A tyrosine on one strand of pyrimidine/purine nucleoside phosphorylase marked the site considered here, offering a ring to lie against and a hydroxyl for hydrogen bonding. Near it lay a hydrophobic pocket and a strand bearing threonine and serine side chains. The binder was a nanobody that met these features with its third antigen-binding loop, CDR3.

Target sequence: MSEFSGVTVVREANIYFNGAVASHTVLFPDGSKKTLGIMQPGEYTFSTGAAELMEILSGELDLQLAGETGWRRIGGGQSFEVPANSSFTMKVQTVSDYCCSFLS

Starting nanobody sequence: QLQLVESGGGLVQAGGSLRLSCTASGSLLSMGWFRQGPGKEREFVAIINLLDGSTYYVDSVKGRFTISRDNAKNTLYLQMNSLKSEDTAVYYCAAKRSTDAMAEIYWGKGTRVTVSS

Predicted complex (target, then binder):
């Protein structure tokens, strides 16, 4: 069981890909933020500004980071990091939920 | 309302150079270039962070390609030098309006670069 306590939740959702990816921003007292979201099955290409930790809370997907030629399977309870100013592609196999955190 | 318009593609001999341009409208936080070669998936080439000017490149183009931005003209450039046949692709301008990595990338229609041997 995991939870965030003592946080501010931004009421307006982040709606991407016509609703296929949606999240809420969570603001922490120390000024940091994370997003909690849901992804529908599909193929998505993303890019980063800051480096990020992607935690997959449930679901299954295949991941490719920029410059890689192969795909890695990621499931619930697993995570991966994406470098700052980079790109990644996910082939989402089942409805998946995630927590995205900014690193450094 | 966000529009990305690429130009500068064409046919060039190996070893040659091209400069791609992308004009954009609207407020943006980052811009970059992706490319899709024949029979390949679209791949990352380069990105520039519009807040601090930092740039990043995929290893295969480091030292040969330079990404830059003219803020006064809202224009992104990709200077491509020492071109190789494997650089043949449709080059896409890409932009984001959000710091959220999961936000969608906005794509231009692409400009074709063909490098002949």
């Amino acid at each position: 069981m995991s939870e965030f306590s003592g946080v501010t939740v931004v009421r307006e959702a982040n709606i991407y890909f016509n609703g296929a990816v949606a999240s809420h921003t969570v603001l922490f007292p120390d000024g940091s933020k994370k997003t909690l979201g849901i992804m529908q099955p599909g193929e998505y290409t993303f890019s980063t500004g800051a480096a990020e930790l992607m935690e997959i809370l449930s679901g299954e997907l295949d991941l490719q980071l920029a410059g890689e030629t192969g795909w890695r399977r990621i499931g619930g309870g697993q995570s991966f990091e994406v470098p700052a100013n980079s790109s990644f592609t996910m082939k989402v196999q089942t409805v998946s939920d995630y927590c995205c955190s900014f690193l450094s | 309302q966000l529009q990305l318009v690429e130009s500068g593609g064409g046919l060039v001999q190996a070893g040659g150079s091209l400069r791609l341009s992308c004009t954009a409208s609207g407020s943006l936080l980052s811009m970059g270039w992706f490319r899709q070669g024949p029979g390949k998936e679209r791949e990352f080439v380069a990105i520039i962070n519009l807040l601090d000017g930092s740039t990043y490149y995929v290893d295969s183009v480091k030292g040969r390609f330079t990404i830059s931005r003219d803020n006064a003209k809202n224009t992104l450039y990709l200077q491509m030098n020492s071109l190789k046949s494997e650089d043949t692709a449709v080059y896409y301008c890409a932009a984001k309006r959000s710091t959220d990595a999961m936000a969608e990338i906005y794509w231009g229609k692409g400009t074709r670069v063909t490098v002949s041997s």

At each step, a variant with one or two replacements was ranked against the running best, which was at first the starting design. Every structure and every effect on binding described here was computed, not measured.

## Step 1: I47→V/M102→D

Binder I47 rested on target N85, while binder M102 filled the pocket formed by target V21, M39, F46, M54, M90 and Y98. The model indicated that I47→V/M102→D greatly weakened the interface. No reliable bound arrangement emerged. The cost of burying a carboxylate among nonpolar side chains was the likeliest cause, although the valine's share could not be separated.

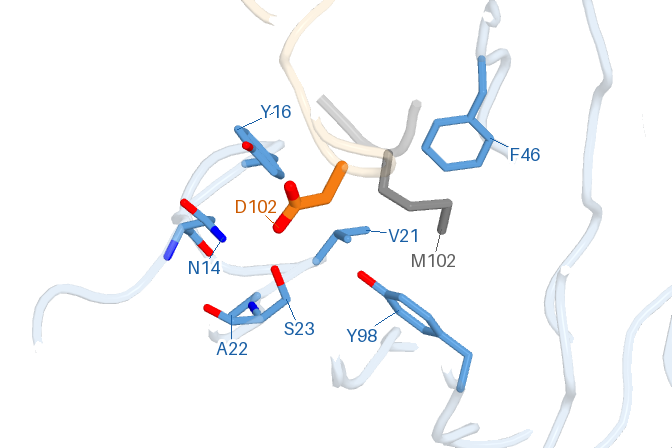
M102→D laid onto the earlier design's pose, with the old side chain gray, the new one orange, and target residues including V21, F46 and Y98 blue. Throughout, dashed lines are the polar contacts of just the one model drawn; the description keeps to bonds found in a majority of the models.

## Step 2: A101→P/A103→G

Two alanines flanked the binder's M102: A101 grazed target F46, S47, T48, E52 and F88, and A103 lay against the target tyrosine, Y16. Against the running best, A101→P/A103→G was predicted to leave the nanobody a far poorer binder. It could not be placed with confidence. Proline restricts a backbone and glycine loosens it, so either might have disturbed the loop's shape.

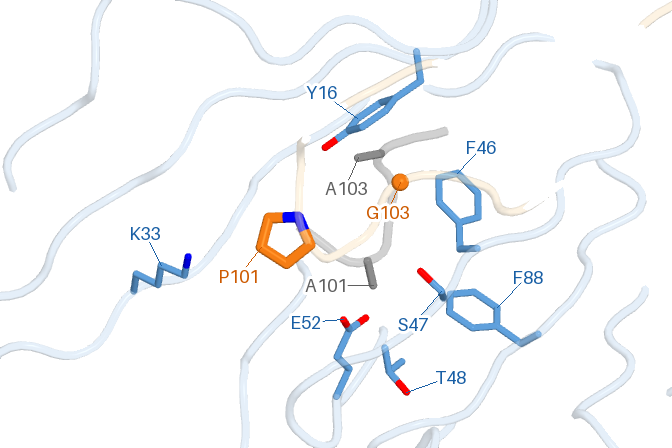
A101→P/A103→G near target Y16, F46, E52 and F88.

## Step 3: S98→M/D100→H

Both binder residues met target Y16, S98 only lightly and D100 through packing and a hydrogen bond. For predicted binding, S98→M/D100→H was very harmful. The complex was too uncertain to show new contacts. Loss of the aspartate's hydrogen bond and added bulk beside the tyrosine were both plausible causes.

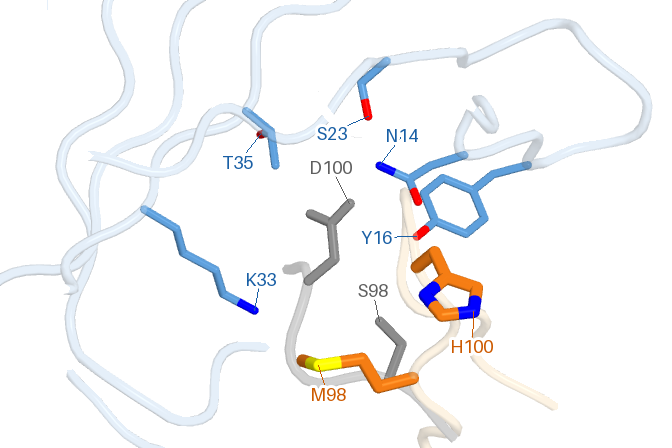
S98→M/D100→H laid onto the earlier pose, near target N14, Y16 and K33.

## Step 4: M102→L/A103→L

Leucine took the place of binder M102, in the pocket, and binder A103, against target Y16. According to the model, the pair severely weakened the interface. No dependable pose was found. Since both positions stayed nonpolar, shape was the probable difficulty: leucine is branched where methionine is slender, and it is much larger than alanine.

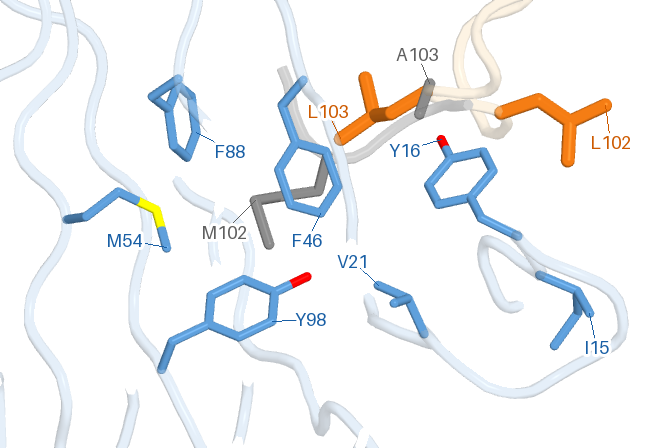
M102→L/A103→L superimposed on the earlier pose, with target Y16, F46, M54 and Y98.

## Step 5: L29→F

Binder L29, in the first antigen-binding loop, had no lasting contact with the target. L29→F was predicted to make the nanobody a better binder, and the variant became the running best. The phenylalanine made no steady contact either, but elsewhere binder S54 gained a hydrogen bond to target N85. An indirect effect on loop conformation was possible, though the contacts at position 29 did not explain the gain.

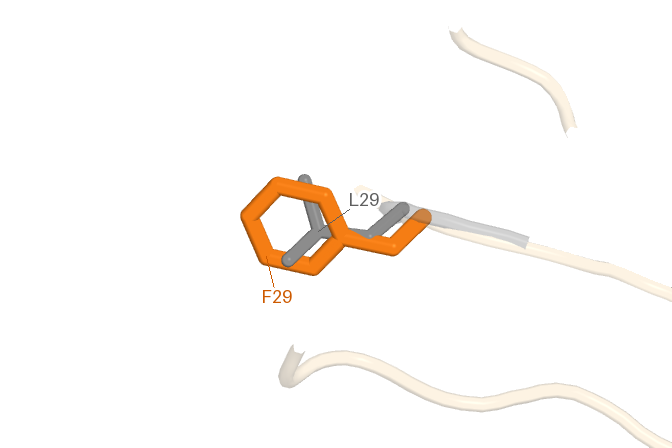
L29→F, with no target residue close enough to be drawn.

## Step 6: S30→K

The neighbouring binder residue, S30, just brushed target S47. For modelled binding, S30→K was strongly detrimental. The variant had no well-defined position on the target. A long, charged side chain may have found too little room at this edge of the interface.

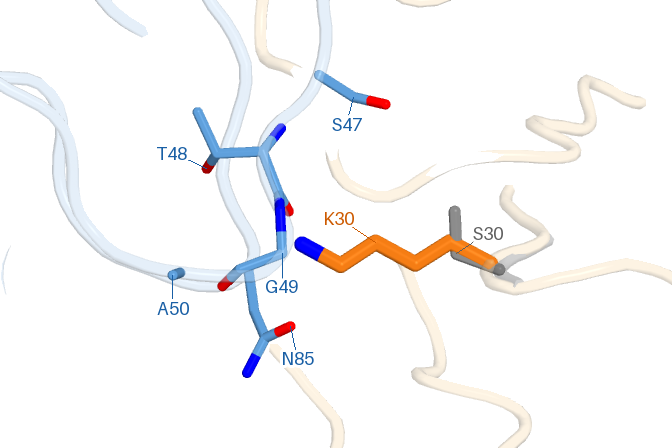
S30→K laid onto the earlier pose, near target S47, T48 and N85.

## Step 7: A101→G

In the running best, binder A101 sat against target T48. The model indicated that A101→G sharply weakened the interface. Removing this one methyl group left no trustworthy pose, which suggested that the position needed a side chain, either for packing or to limit the loop's flexibility.

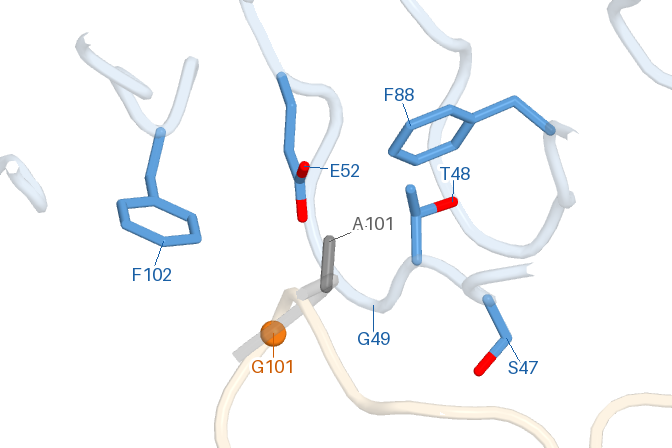
A101→G beside target T48, E52 and F88.

## Step 8: M102→F

Binder M102 still lay among target V21, M39, F46, M54, M90 and Y98. Against the running best, M102→F was predicted to give a much poorer binder. No convincing complex formed in the calculation. As the replacement came alone, it implied that hydrophobicity was not enough: a rigid ring probably could not settle into the pocket as a flexible thioether chain did.

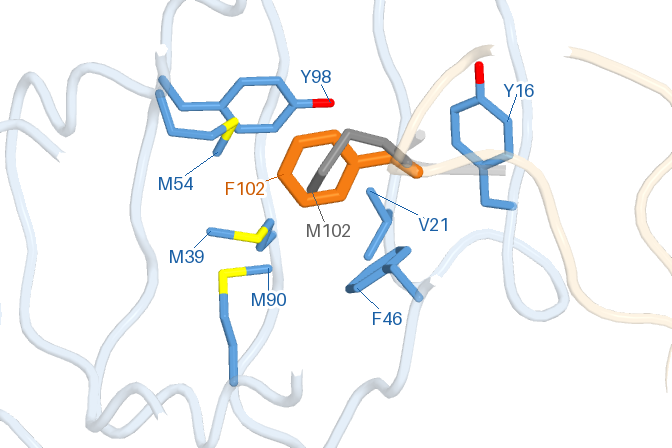
M102→F among target M39, F46, M54, M90 and Y98.

## Step 9: Y56→F

Binder Y56 packed against target N85, though in the running best it lacked the hydrogen bond seen at the start. For computed binding, Y56→F was essentially inconsequential, and it was not carried forward. Phenylalanine rested on the same asparagine, so the hydroxyl appeared to contribute little.

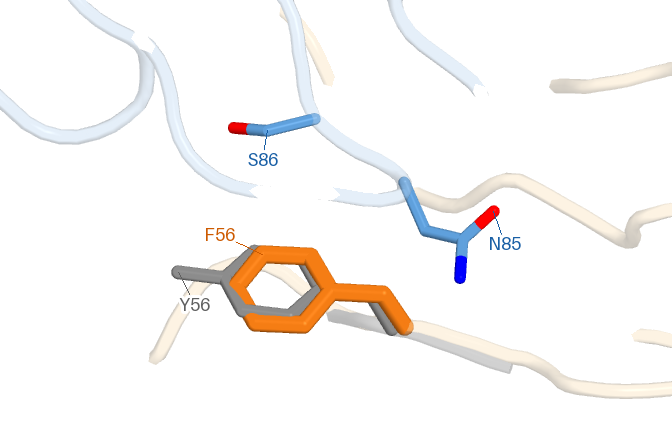
Y56→F beside target N85 and S86.

## Step 10: Y56→N/I105→M

Binder Y56 leaned on target N85, and binder I105 on target T45 and F46. According to the model, Y56→N/I105→M strengthened the interface, and both replacements entered the running best.

Binder N56 kept the packing on target N85 and added a hydrogen bond to its backbone. Binder M105 retained the isoleucine's contacts and extended to target S47, while binder A101 came to rest against target E52. The new hydrogen bond, the longer reach of methionine, or both could have accounted for the gain.

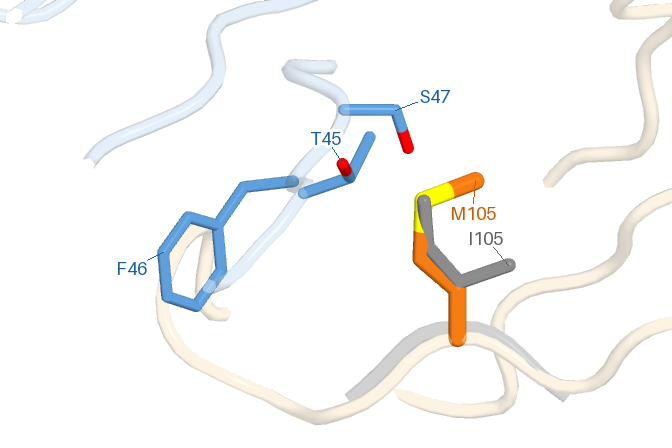
I105→M beside target T45, F46 and S47.

## Step 11: A101→T/M105→D

Binder A101 now touched target E52, and binder M105 lay along target T45, F46 and S47. A101→T/M105→D was predicted to leave the nanobody a better binder, and this variant became the running best.

Binder T101 hydrogen-bonded to target E52 and packed against target F88. Binder D105 sat against target S47, bonding to both its side chain and its backbone, and binder K96 gained packing on that serine. Each replacement gave a polar target group a partner, a likely source of the improvement, although this step did not separate their contributions.

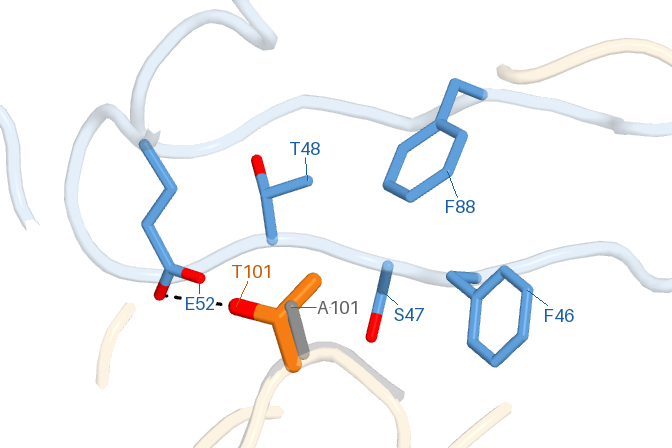
A101→T near target T48, E52 and F88.

## Step 12: S98→D/M102→F

Binder S98 skimmed target Y16, and binder M102 was enclosed by target M39, F46, M54, M90 and Y98. For predicted binding, S98→D/M102→F was very harmful.

Binder D98 formed a hydrogen bond to target Y16. Binder F102 occupied the pocket, losing target M39 and reaching target F88 and C100. Elsewhere, binder K96 lost its bond to the backbone of target S47, binder D105 its packing on that serine, and binder W107 its contact with target T45. The ring may have been accommodated at the expense of the neighbouring contacts, in keeping with step 8, though the aspartate could also have contributed.

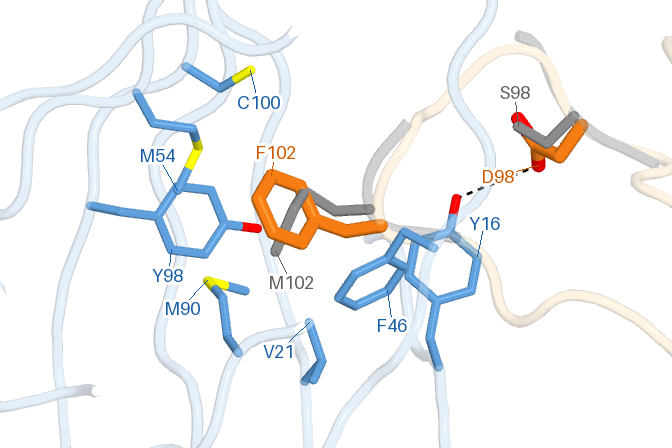
S98→D/M102→F with target Y16, F46, M54, M90, Y98 and C100.

## Step 13: S54→Q/A103→L

Binder S54 hydrogen-bonded to target N85, and binder A103 lay on target Y16. The model indicated that S54→Q/A103→L greatly weakened the interface.

Both new residues kept those contacts, and fresh packing appeared between binder F29 and target G49, binder T101 and target E52, and binder M102 and target Y16. However, binder K96 lost its hydrogen bond to the backbone of target S47, and binder D100 and D105 no longer packed on target Y16 and S47, respectively. The larger leucine may have shifted the loop into a poorer fit despite the added contacts, but an effect of the glutamine was not excluded.

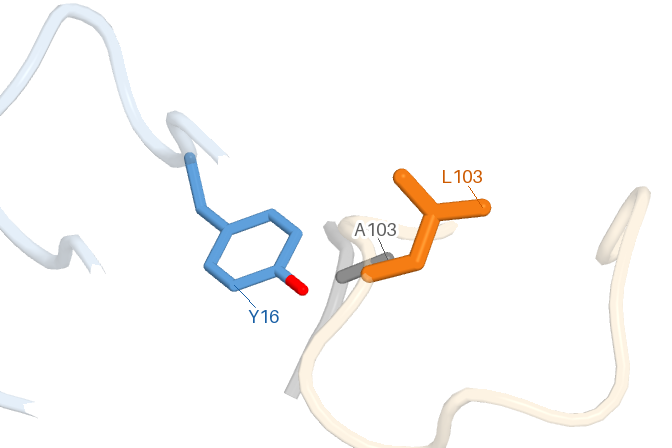
A103→L beside target Y16.

## Step 14: E104→M

Binder E104 lay against target F17 and hydrogen-bonded to its backbone. Against the running best, E104→M was predicted to yield a far poorer binder. Its placement on the target was unresolved. Methionine has a similar length but no carboxylate, so the backbone hydrogen bond was probably the important loss.

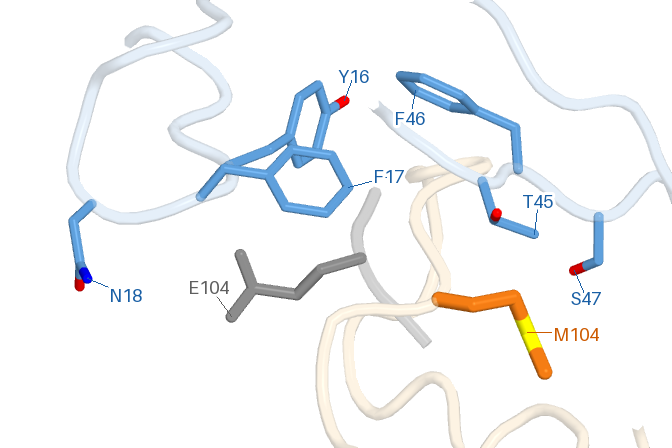
E104→M near target Y16, F17 and N18.

## Step 15: D105→A

Binder D105 held target S47 through packing and through hydrogen bonds to its side chain and backbone. For modelled binding, D105→A was highly damaging. Alanine kept no stable contact with the target. It apparently supplied neither the hydrogen bonds of aspartate nor the packing that isoleucine and methionine had offered.

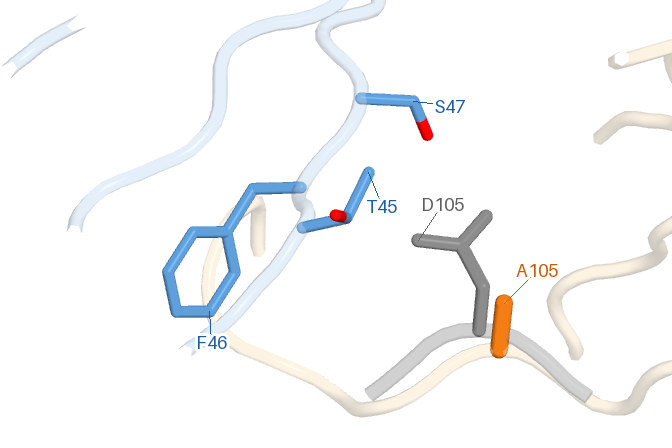
D105→A beside target T45, F46 and S47.

## Step 16: T101→R/A103→S

Binder T101 bonded to target E52 and touched target F88, while binder A103 rested on target Y16. According to the model, T101→R/A103→S severely weakened the interface. No credible pose remained. Although arginine can pair with glutamate, it was probably too large for this space, and serine may have suited the tyrosine ring less well than alanine.

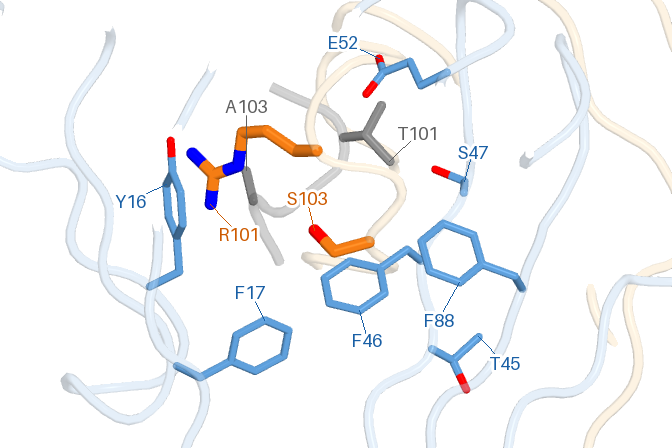
T101→R/A103→S superimposed on the earlier pose, near target Y16, E52 and F88.

## Step 17: D105→N

Binder D105, the hydrogen-bonding partner of target S47, was exchanged for its neutral amide. D105→N was predicted to leave binding about unchanged, and the running best kept its aspartate. Asparagine retained a hydrogen bond to the serine side chain, although the backbone bond was gone and neither it nor binder K96 packed there. Taken with step 15, this suggested that engaging the serine mattered more than carrying a charge.

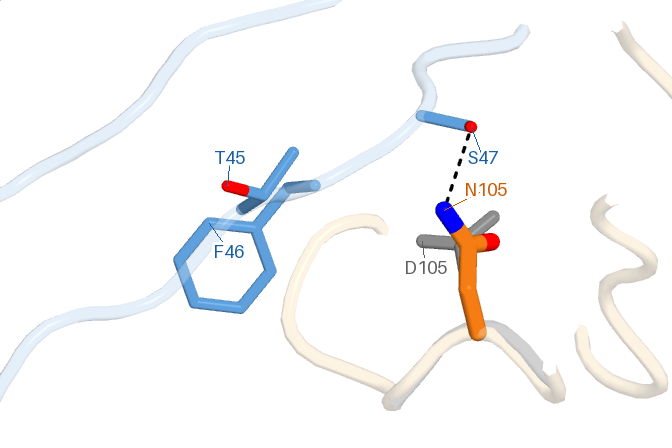
D105→N beside target T45, F46 and S47.

## Step 18: S98→I

Binder S98 made only glancing contact with target Y16. For computed binding, S98→I was very harmful. The variant could not be positioned reliably. So slight a contact did not explain the loss, but a small serine may have been needed for the loop's shape, consistent with the poor showing of the pairs that placed methionine or aspartate here.

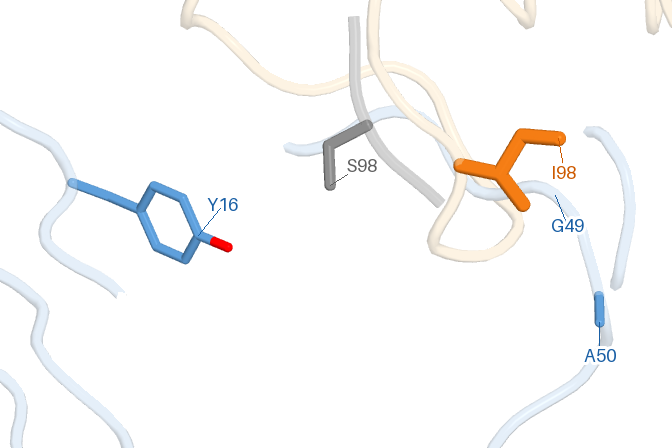
S98→I laid onto the earlier pose, near target Y16, G49 and A50.

## The resulting design

The best design overall was the variant from step 11, which differed from the start by L29→F/Y56→N/A101→T/I105→D. It ranked far above the starting design in predicted binding, and its interface was modelled with confidence.

Final nanobody sequence: QLQLVESGGGLVQAGGSLRLSCTASGSLFSMGWFRQGPGKEREFVAIINLLDGSTNYVDSVKGRFTISRDNAKNTLYLQMNSLKSEDTAVYYCAAKRSTDTMAEDYWGKGTRVTVSS

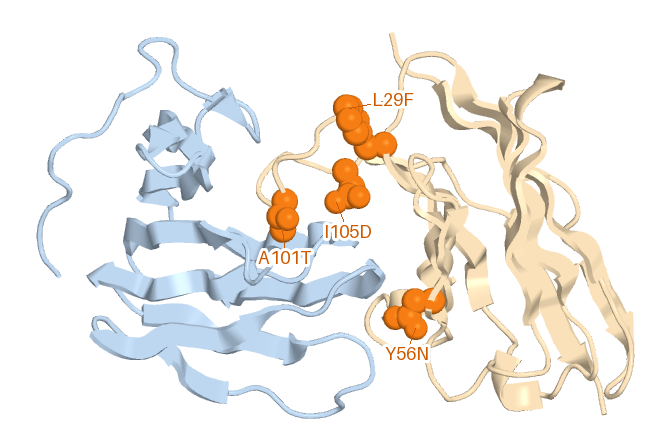
The whole final complex, with the target pale blue, the binder pale orange, and the side chains that differ from the start as orange spheres.

The predictions favoured a CDR3 that combined a flexible hydrophobic anchor with closely fitted hydrogen bonds. The anchor was binder M102, in the pocket of target M39, F46, M54, M90 and Y98. Around it, the preferred binder residues were threonine at 101 facing target E52 and F88, glutamate at 104 for the backbone of target F17, and aspartate or asparagine at 105 for target S47, whose backbone was also held by binder K96. Binder D100 and A103 covered target Y16, and every variant that altered either fared far worse, though always with a second replacement present.

Outside that loop, binder I47, S54 and N56 gathered around target N85, binder F34 and F44 rested on target S87, and binder W107 lay on target T45. Phenylalanine was preferred to leucine at binder position 29 despite making no steady contact.

The binder changes to avoid, on these predictions, were a ring at 102, glycine at 101, isoleucine at 98, lysine at 30, methionine at 104 and alanine at 105. Paired replacements also cast doubt on charge or branching at 102, proline or arginine at 101, and added bulk at 103. The modelled target was best served by a slender methionine in its pocket, small residues on either side, and polar partners for its exposed backbone.